# Shaping a minibinder for a Bacillota pyrophosphohydrolase

The binder covers a patch of its target where strands meet loops and the edge of a helix, mixing aromatic and aliphatic side chains with charged ones. The target is a (deoxy)nucleoside triphosphate pyrophosphohydrolase from Bacillota, possibly a single domain of it, and the binder is a helical protein of 64 residues.

Target sequence: MKHLEVSAAILIYKDYLLCTQRGEGKYKYVSFKYEFPGGKIEPGESPKEALRRELFEEMDVDIKTENMQFFYTVNHKYPDFEVTMHSFFCPMKSDAFNLKEHIDYKWVDIDNIDSLDWAPADIPIVRELKKKGLYYSWEL

Starting binder sequence: SKEELLARAEAEFRALVDELRAQGASREEVGRALTRKLIAYVADGYPDELFPKMMEIIKRLLRE

The predicted pose of the binder on its target:
């Protein structure tokens, strides 16, 4: 079974999280679902480096790796592949972005984050956000 | 200057921590409040190089 390592961004501006909707794709179980934006970690990249590249390529958002904070790792088995997804809290300087691949977006506060039709691998992140709020892991 | 901005941020973080702890807030509640304030500084345009320094301040305050 193919295994993917991906990075995902919890993009936040003030009290709102940016959630993006996938278009039609190869697998129906993720087509048109909401997800945290991001993508595959390529050889030679750290998880944060991959995320910085993907956010710029996918939406014209440049968040420096030192401004990313690890949040939660999901391991999920889909019918056709496995994914390990590392999520990072990514504060934004503005609400500006330009979607190049996703078909829609929503800004939602934490209280309403679970109202969207999330891709299955993203659900554990949504649950953890509801549980912790906007609390970073400070490695205390 | 950046030094002045950082000193102000540290003072504001400490004041918030002191207030919340006096009210009986848990470490998790204090951490959430500090995180919200950090998000606000980013939206207010604080320089990117200050972000890791502000995170270190928050870590120190939460460990106290």
């Amino acid at each position: 079974m193919k295994h993917l390592e991906v990075s995902a961004a919890i993009l936040i501006y003030k009290d709102y999280l940016l959630c993006t909707q996938r278009g039609e794709g190869k697998y129906k179980y993720v087509s048109f679902k909401y997800e945290f934006p991001g993508g595959k970690i390529e050889p030679g990249e750290s998880p944060k480096e991959a995320l910085r590249r993907e956010l710029f390529e996918e939406m014209d958002v440049d968040i420096k790796t030192e401004n990313m904070q690890f949040f939660y790792t999901v391991n999920h088995k889909y019918p056709d592949f496995e994914v390990t997804m590392h999520s990072f809290f990514c504060p934004m300087k503005s609400d500006a972005f330009n979607l190049k691949e996703h078909i829609d977006y929503k800004w939602v506060d934490i209280d309403n984050i679970d109202s969207l039709d999330w891709a299955p691998a993203d659900i554990p992140i949504v649950r953890e956000l509801k549980k912790k709020g906007l609390y970073y892991s400070w490695e205390l | 200057s950046k030094e002045e901005l950082l000193a102000r941020a540290e003072a504001e973080f400490r004041a918030l921590v002191d207030e919340l702890r006096a009210q009986g807030a848990s470490r998790e509640e204090v951490g959430r409040a500090l995180t919200r304030k950090l998000i606000a500084y980013v939206a207010d345009g604080y320089p990117d190089e200050l972000f890791p320094k502000m995170m270190e301040i928050i870590k120190r305050l939460l460990r106290e």

All structures and binding effects here are model predictions, so experiments might show something different. Each variant makes one edit to the parent sequence, meaning the best binder so far, and is compared with it.

## 1. Lysine 59 to arginine

Q: What happens when the binder's helix 3 is edited from lysine 59 to arginine?

A: Predicted binding is about the same. Both side chains rest against the target's Trp138, and both are long and positively charged, so they probably serve equally well. The parent sequence keeps Lys59.

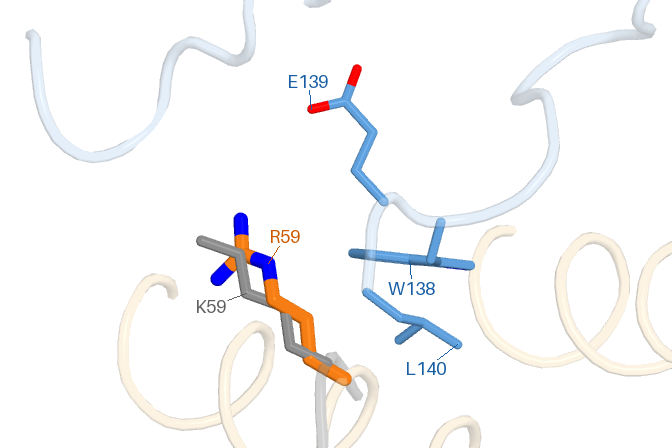
Lysine 59 to arginine near the target's Trp138, Glu139 and Leu140, with the old side chain gray, the new one orange and target residues blue, as in all close-ups. Each close-up shows one of several predicted models, with close polar atoms joined by dashes; only those that persist from model to model count as bonds in the text.

## 2. Aspartate 48 to glutamate

Q: How does the binder respond to aspartate 48 to glutamate, also in helix 3?

A: The edit is predicted to leave binding essentially unchanged. Asp48 forms salt bridges with the target's Lys64 and Lys93, lies against Lys64 and hydrogen-bonds to Asn67. The longer glutamate retains only the salt bridges, which appear to be enough. Asp48 stays.

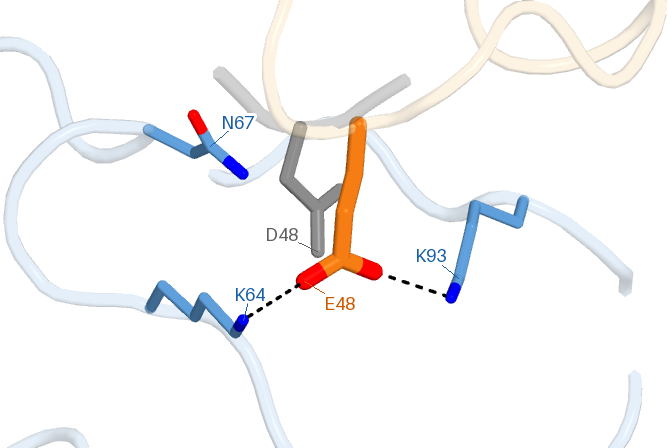
Aspartate 48 to glutamate beside the target's Lys64, Asn67 and Lys93.

## 3. Threonine 35 to serine

Q: What does threonine 35 to serine do in helix 2?

A: It makes no real difference to predicted binding. Thr35 touches the target's Leu134 and Tyr136 and hydrogen-bonds to the Leu134 backbone. Serine instead meets Tyr135 and Trp138, with hydrogen bonds to Trp138 and the Tyr136 backbone. One set of loop contacts seems to replace another, and the edit is not kept.

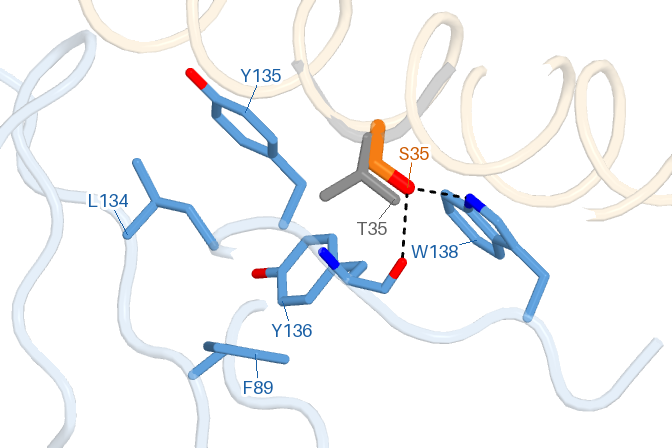
Threonine 35 to serine with the target's Leu134, Tyr135, Tyr136 and Trp138.

## 4. Valine 17 to arginine

Q: What follows from valine 17 to arginine in helix 1?

A: This edit is predicted to strengthen binding. Neither residue makes steady contact with the target, but the binder shifts its position. Its Arg36 and Ile39 now reach the target's Tyr135, and its Phe51 reaches Trp138, while its Thr35 and Leu38 give up their packing against Tyr136. The effect is presumably indirect, and the contacts do not reveal why arginine causes it. Arg17 joins the parent sequence.

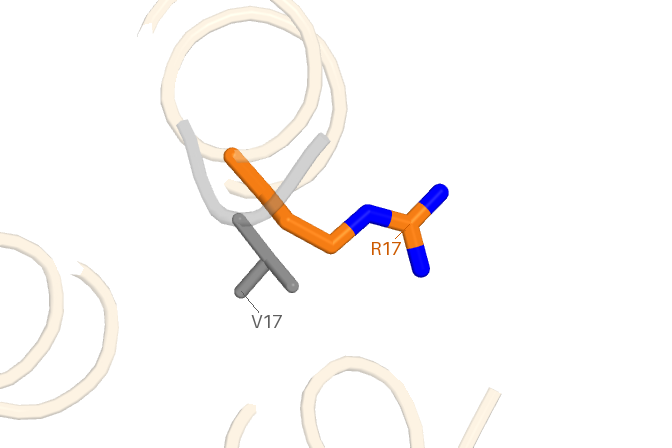
Valine 17 to arginine, with no target residue close enough to be drawn.

## 5. Alanine 43 to glutamate

Q: How does alanine 43 to glutamate fare in helix 2?

A: The variant is predicted to weaken binding. Ala43 sits against the target's Tyr13 and Lys14, and glutamate keeps those contacts while adding a hydrogen bond to the Lys14 backbone. However, the binder's Val42 loses the target's Lys93, and its Phe51 loses Pro91. The larger side chain may disturb the surrounding fit, so alanine remains.

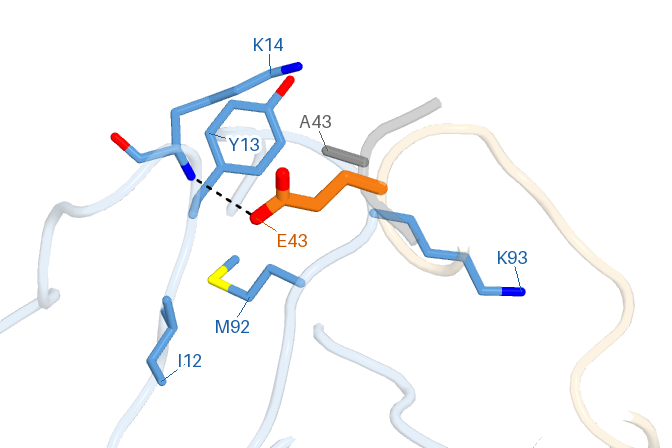
Alanine 43 to glutamate near the target's Tyr13, Lys14 and Lys93.

## 6. Arginine 36 to methionine

Q: What is the effect of arginine 36 to methionine in helix 2?

A: It is predicted to diminish binding. Arg36 makes a salt bridge with the target's Asp15 and leans on Tyr135, whereas methionine touches Leu134 instead. The binder shifts, and its Ile39 also leaves Tyr135. A neutral, oily side chain probably suits this spot near an acidic residue less well. The parent sequence is unchanged.

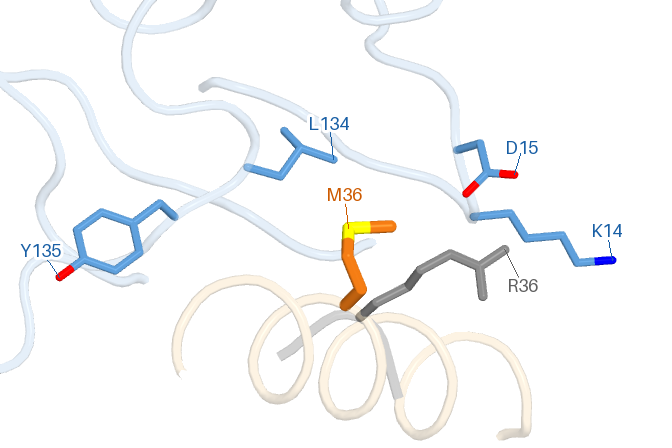
Arginine 36 to methionine with the target's Asp15, Leu134 and Tyr135.

## 7. Alanine 43 to serine

Q: What comes of alanine 43 to serine?

A: Binding is predicted to weaken. Serine still touches the target's Tyr13 but loses alanine's contact with Lys14. Its hydroxyl finds no hydrogen-bond partner on the target, and serine generally favors helices less than alanine does. Either could contribute, and Ala43 is retained.

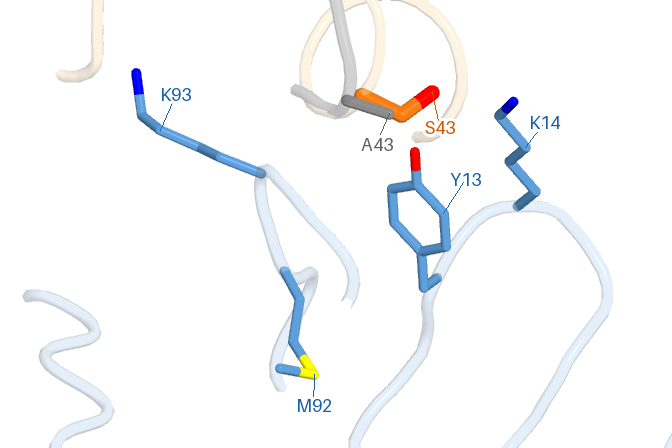
Alanine 43 to serine beside the target's Tyr13 and Lys14.

## 8. Arginine 36 to lysine

Q: Where does arginine 36 to lysine leave the binder?

A: Predicted binding holds roughly level. Lysine keeps the contact with the target's Tyr135 but not the salt bridge to Asp15. Taken with the methionine variant, this suggests that positive charge and the Tyr135 contact matter more than that particular salt bridge. Arg36 stays.

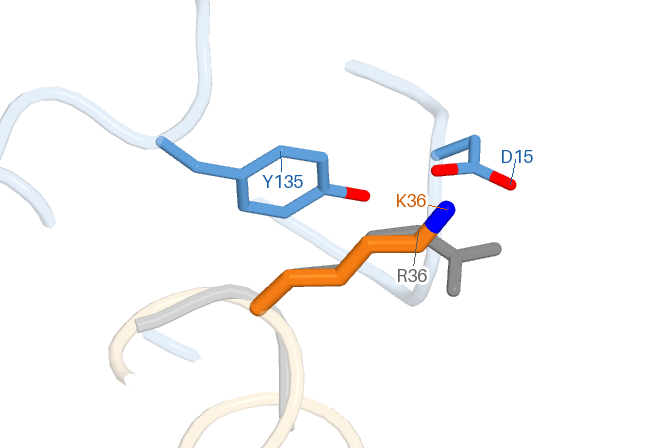
Arginine 36 to lysine next to the target's Asp15 and Tyr135.

## 9. Aspartate 48 to glutamine

Q: What happens with aspartate 48 to glutamine?

A: The edit is predicted to weaken binding severely. The variant has no reliably modelled position on the target, so its contacts cannot be read. Glutamine resembles the tolerated glutamate in size but is neutral, and cannot reproduce aspartate's salt bridges to the target's Lys64 and Lys93. Negative charge is therefore the likely requirement, and Asp48 is kept.

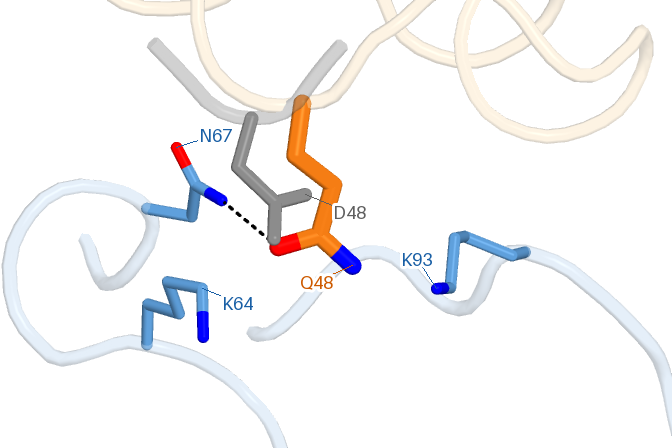
Aspartate 48 to glutamine with the target's Lys64, Asn67 and Lys93.

## 10. Leucine 38 to methionine

Q: How does leucine 38 to methionine play out in helix 2?

A: No appreciable change in binding is predicted. Leu38 has no steady target contact in the current parent sequence, while the flexible methionine reaches the target's Trp138. An added hydrophobic contact need not bring a gain, and this edit is not carried forward.

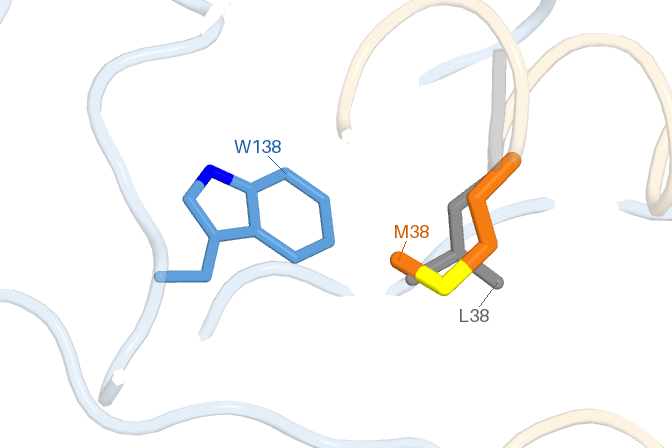
Leucine 38 to methionine beside the target's Trp138.

## 11. Lysine 59 to tyrosine

Q: What does lysine 59 to tyrosine do?

A: This variant is predicted to diminish binding. Lys59 now lies against the target's Glu139. Tyrosine meets Trp138 instead, and the binder's Thr35 and Phe51 lose their contacts with that tryptophan. Since arginine was tolerated earlier, a flexible, positive side chain may suit this site better than a neutral ring. Lys59 remains.

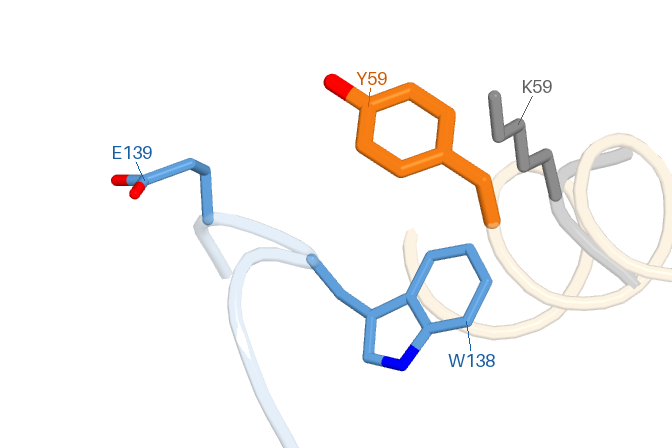
Lysine 59 to tyrosine near the target's Trp138 and Glu139.

## 12. Alanine 43 to isoleucine

Q: How does the binder take alanine 43 to isoleucine?

A: Binding is predicted to weaken sharply. Isoleucine touches the target's Tyr13 but loses Lys14, a change too modest to explain the size of the drop. Its branched bulk may fit poorly here. Glutamate, serine and isoleucine are all larger than alanine, which suggests that space is tight. Alanine stays.

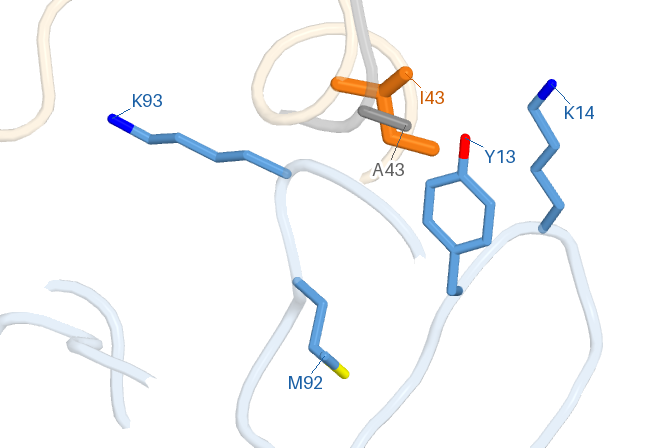
Alanine 43 to isoleucine beside the target's Tyr13 and Lys14.

## 13. Leucine 62 to lysine

Q: What results from leucine 62 to lysine, near the end of helix 3?

A: Predicted binding stays much as it was. Leucine only grazes the target's Ser137, and lysine brushes Ser137 and Leu140. Such a peripheral position probably cares little whether its side chain is oily or charged. The parent sequence retains Leu62.

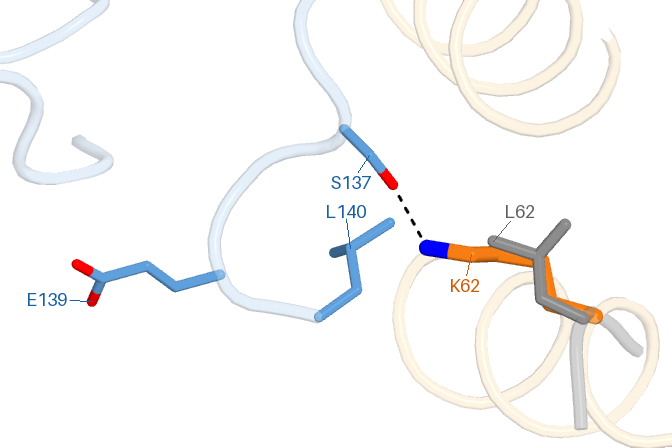
Leucine 62 to lysine near the target's Ser137, Glu139 and Leu140.

## 14. Isoleucine 39 to phenylalanine

Q: What is the effect of isoleucine 39 to phenylalanine in helix 2?

A: It is predicted to boost binding substantially. Ile39 touches the target's Ile12, Lys14 and Tyr135. Phenylalanine gives up Lys14, keeps the others and reaches Gln69, Phe89 and Pro91. Its broad ring probably fills this largely hydrophobic patch on the strands more completely. Elsewhere, the binder's Arg27 gains a hydrogen bond to the backbone of the target's Leu140, while its Thr35 and Phe51 leave Trp138. Phe39 joins Arg17 in the parent sequence.

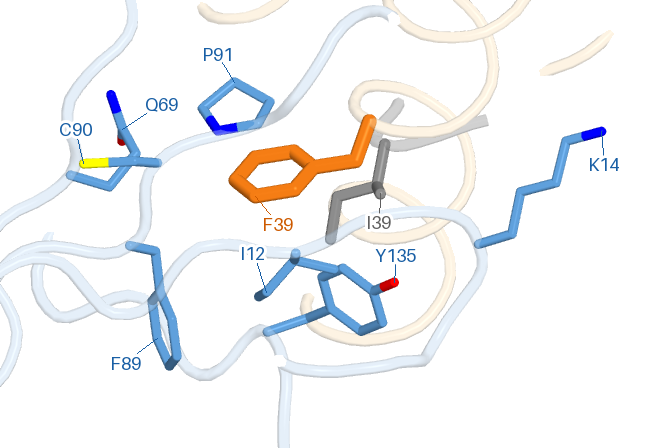
Isoleucine 39 to phenylalanine among the target's Ile12, Gln69, Phe89, Pro91 and Tyr135.

## 15. Aspartate 48 to glutamate

Q: How does aspartate 48 to glutamate fare with Arg17 and Phe39 in place?

A: Again, binding is predicted to be about the same. Glutamate keeps the salt bridge to the target's Lys93 and has a backbone hydrogen bond with Asn67, but loses Lys64. The negative charge seems to matter more than its exact partners. Asp48 is retained.

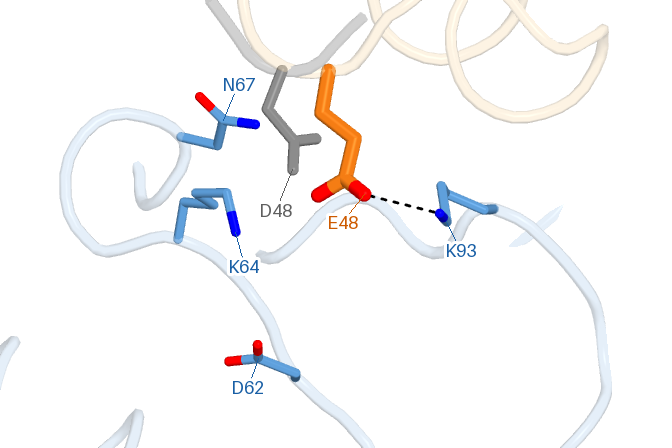
Aspartate 48 to glutamate near the target's Lys64, Asn67 and Lys93.

## 16. Glutamate 28 to arginine

Q: What happens when helix 2 is edited from glutamate 28 to arginine?

A: The charge reversal has little predicted effect on binding. Both side chains lie against the target's Tyr136, and arginine adds a hydrogen bond to it. That bond may be worth little if it merely replaces one to water. Glu28 stays.

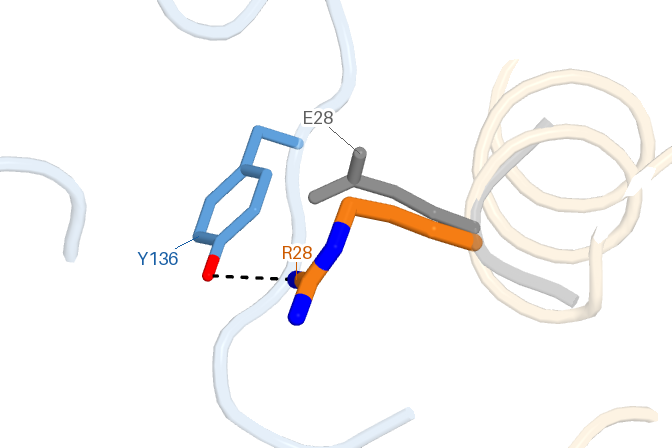
Glutamate 28 to arginine beside the target's Tyr136.

## 17. Methionine 55 to glycine

Q: What comes of methionine 55 to glycine in helix 3?

A: Binding is predicted to remain about level. Met55 rests against the target's Glu139 and Leu140, while glycine has no steady target contact. These contacts with the end of the target chain apparently contribute little. The edit is not adopted.

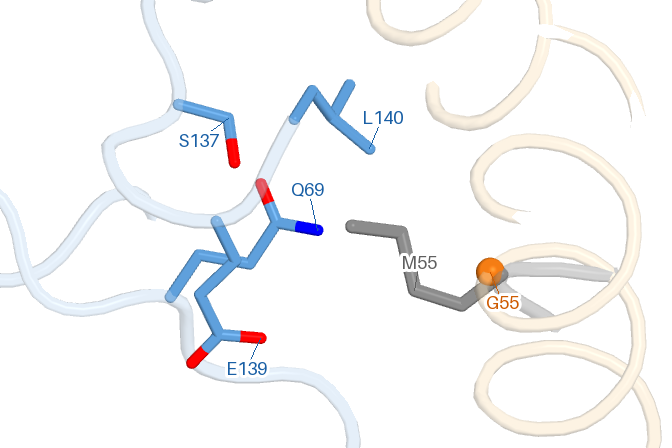
Methionine 55 to glycine near the target's Gln69, Glu139 and Leu140.

## What this target wants from a binder

The best design is variant 14, which carries valine 17 to arginine and isoleucine 39 to phenylalanine. Its interface is modelled with confidence, and it is predicted to bind much more strongly than the starting binder.

Final binder sequence: SKEELLARAEAEFRALRDELRAQGASREEVGRALTRKLFAYVADGYPDELFPKMMEIIKRLLRE

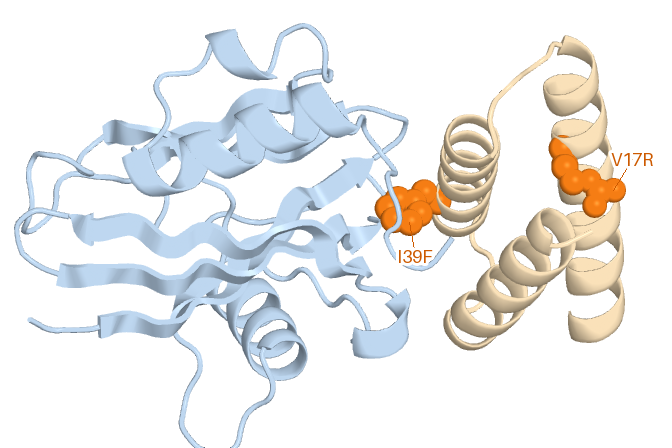
The final complex, with the target pale blue, the binder pale orange and the side chains that differ from the start shown as orange spheres.

The predictions favor an aromatic ring at binder position 39, set against the target's Ile12, Gln69, Phe89, Pro91 and Tyr135. The binder's Val42 and Phe51 also cover Pro91, though neither was edited. Position 48 calls for an acidic side chain facing the target's Lys64 and Lys93, and position 43 for a small alanine against Tyr13.

Long, positive side chains are favored at binder position 36, near the target's Asp15 and Tyr135, and at position 59, near Glu139. Arginine is preferred to valine at position 17, although it makes no steady target contact. Positions 28, 35, 38, 55 and 62 each tolerate the one alternative tried.

The predictions argue against neutralizing position 48, enlarging position 43, or replacing the positive charges at 36 and 59 with hydrophobic or aromatic groups.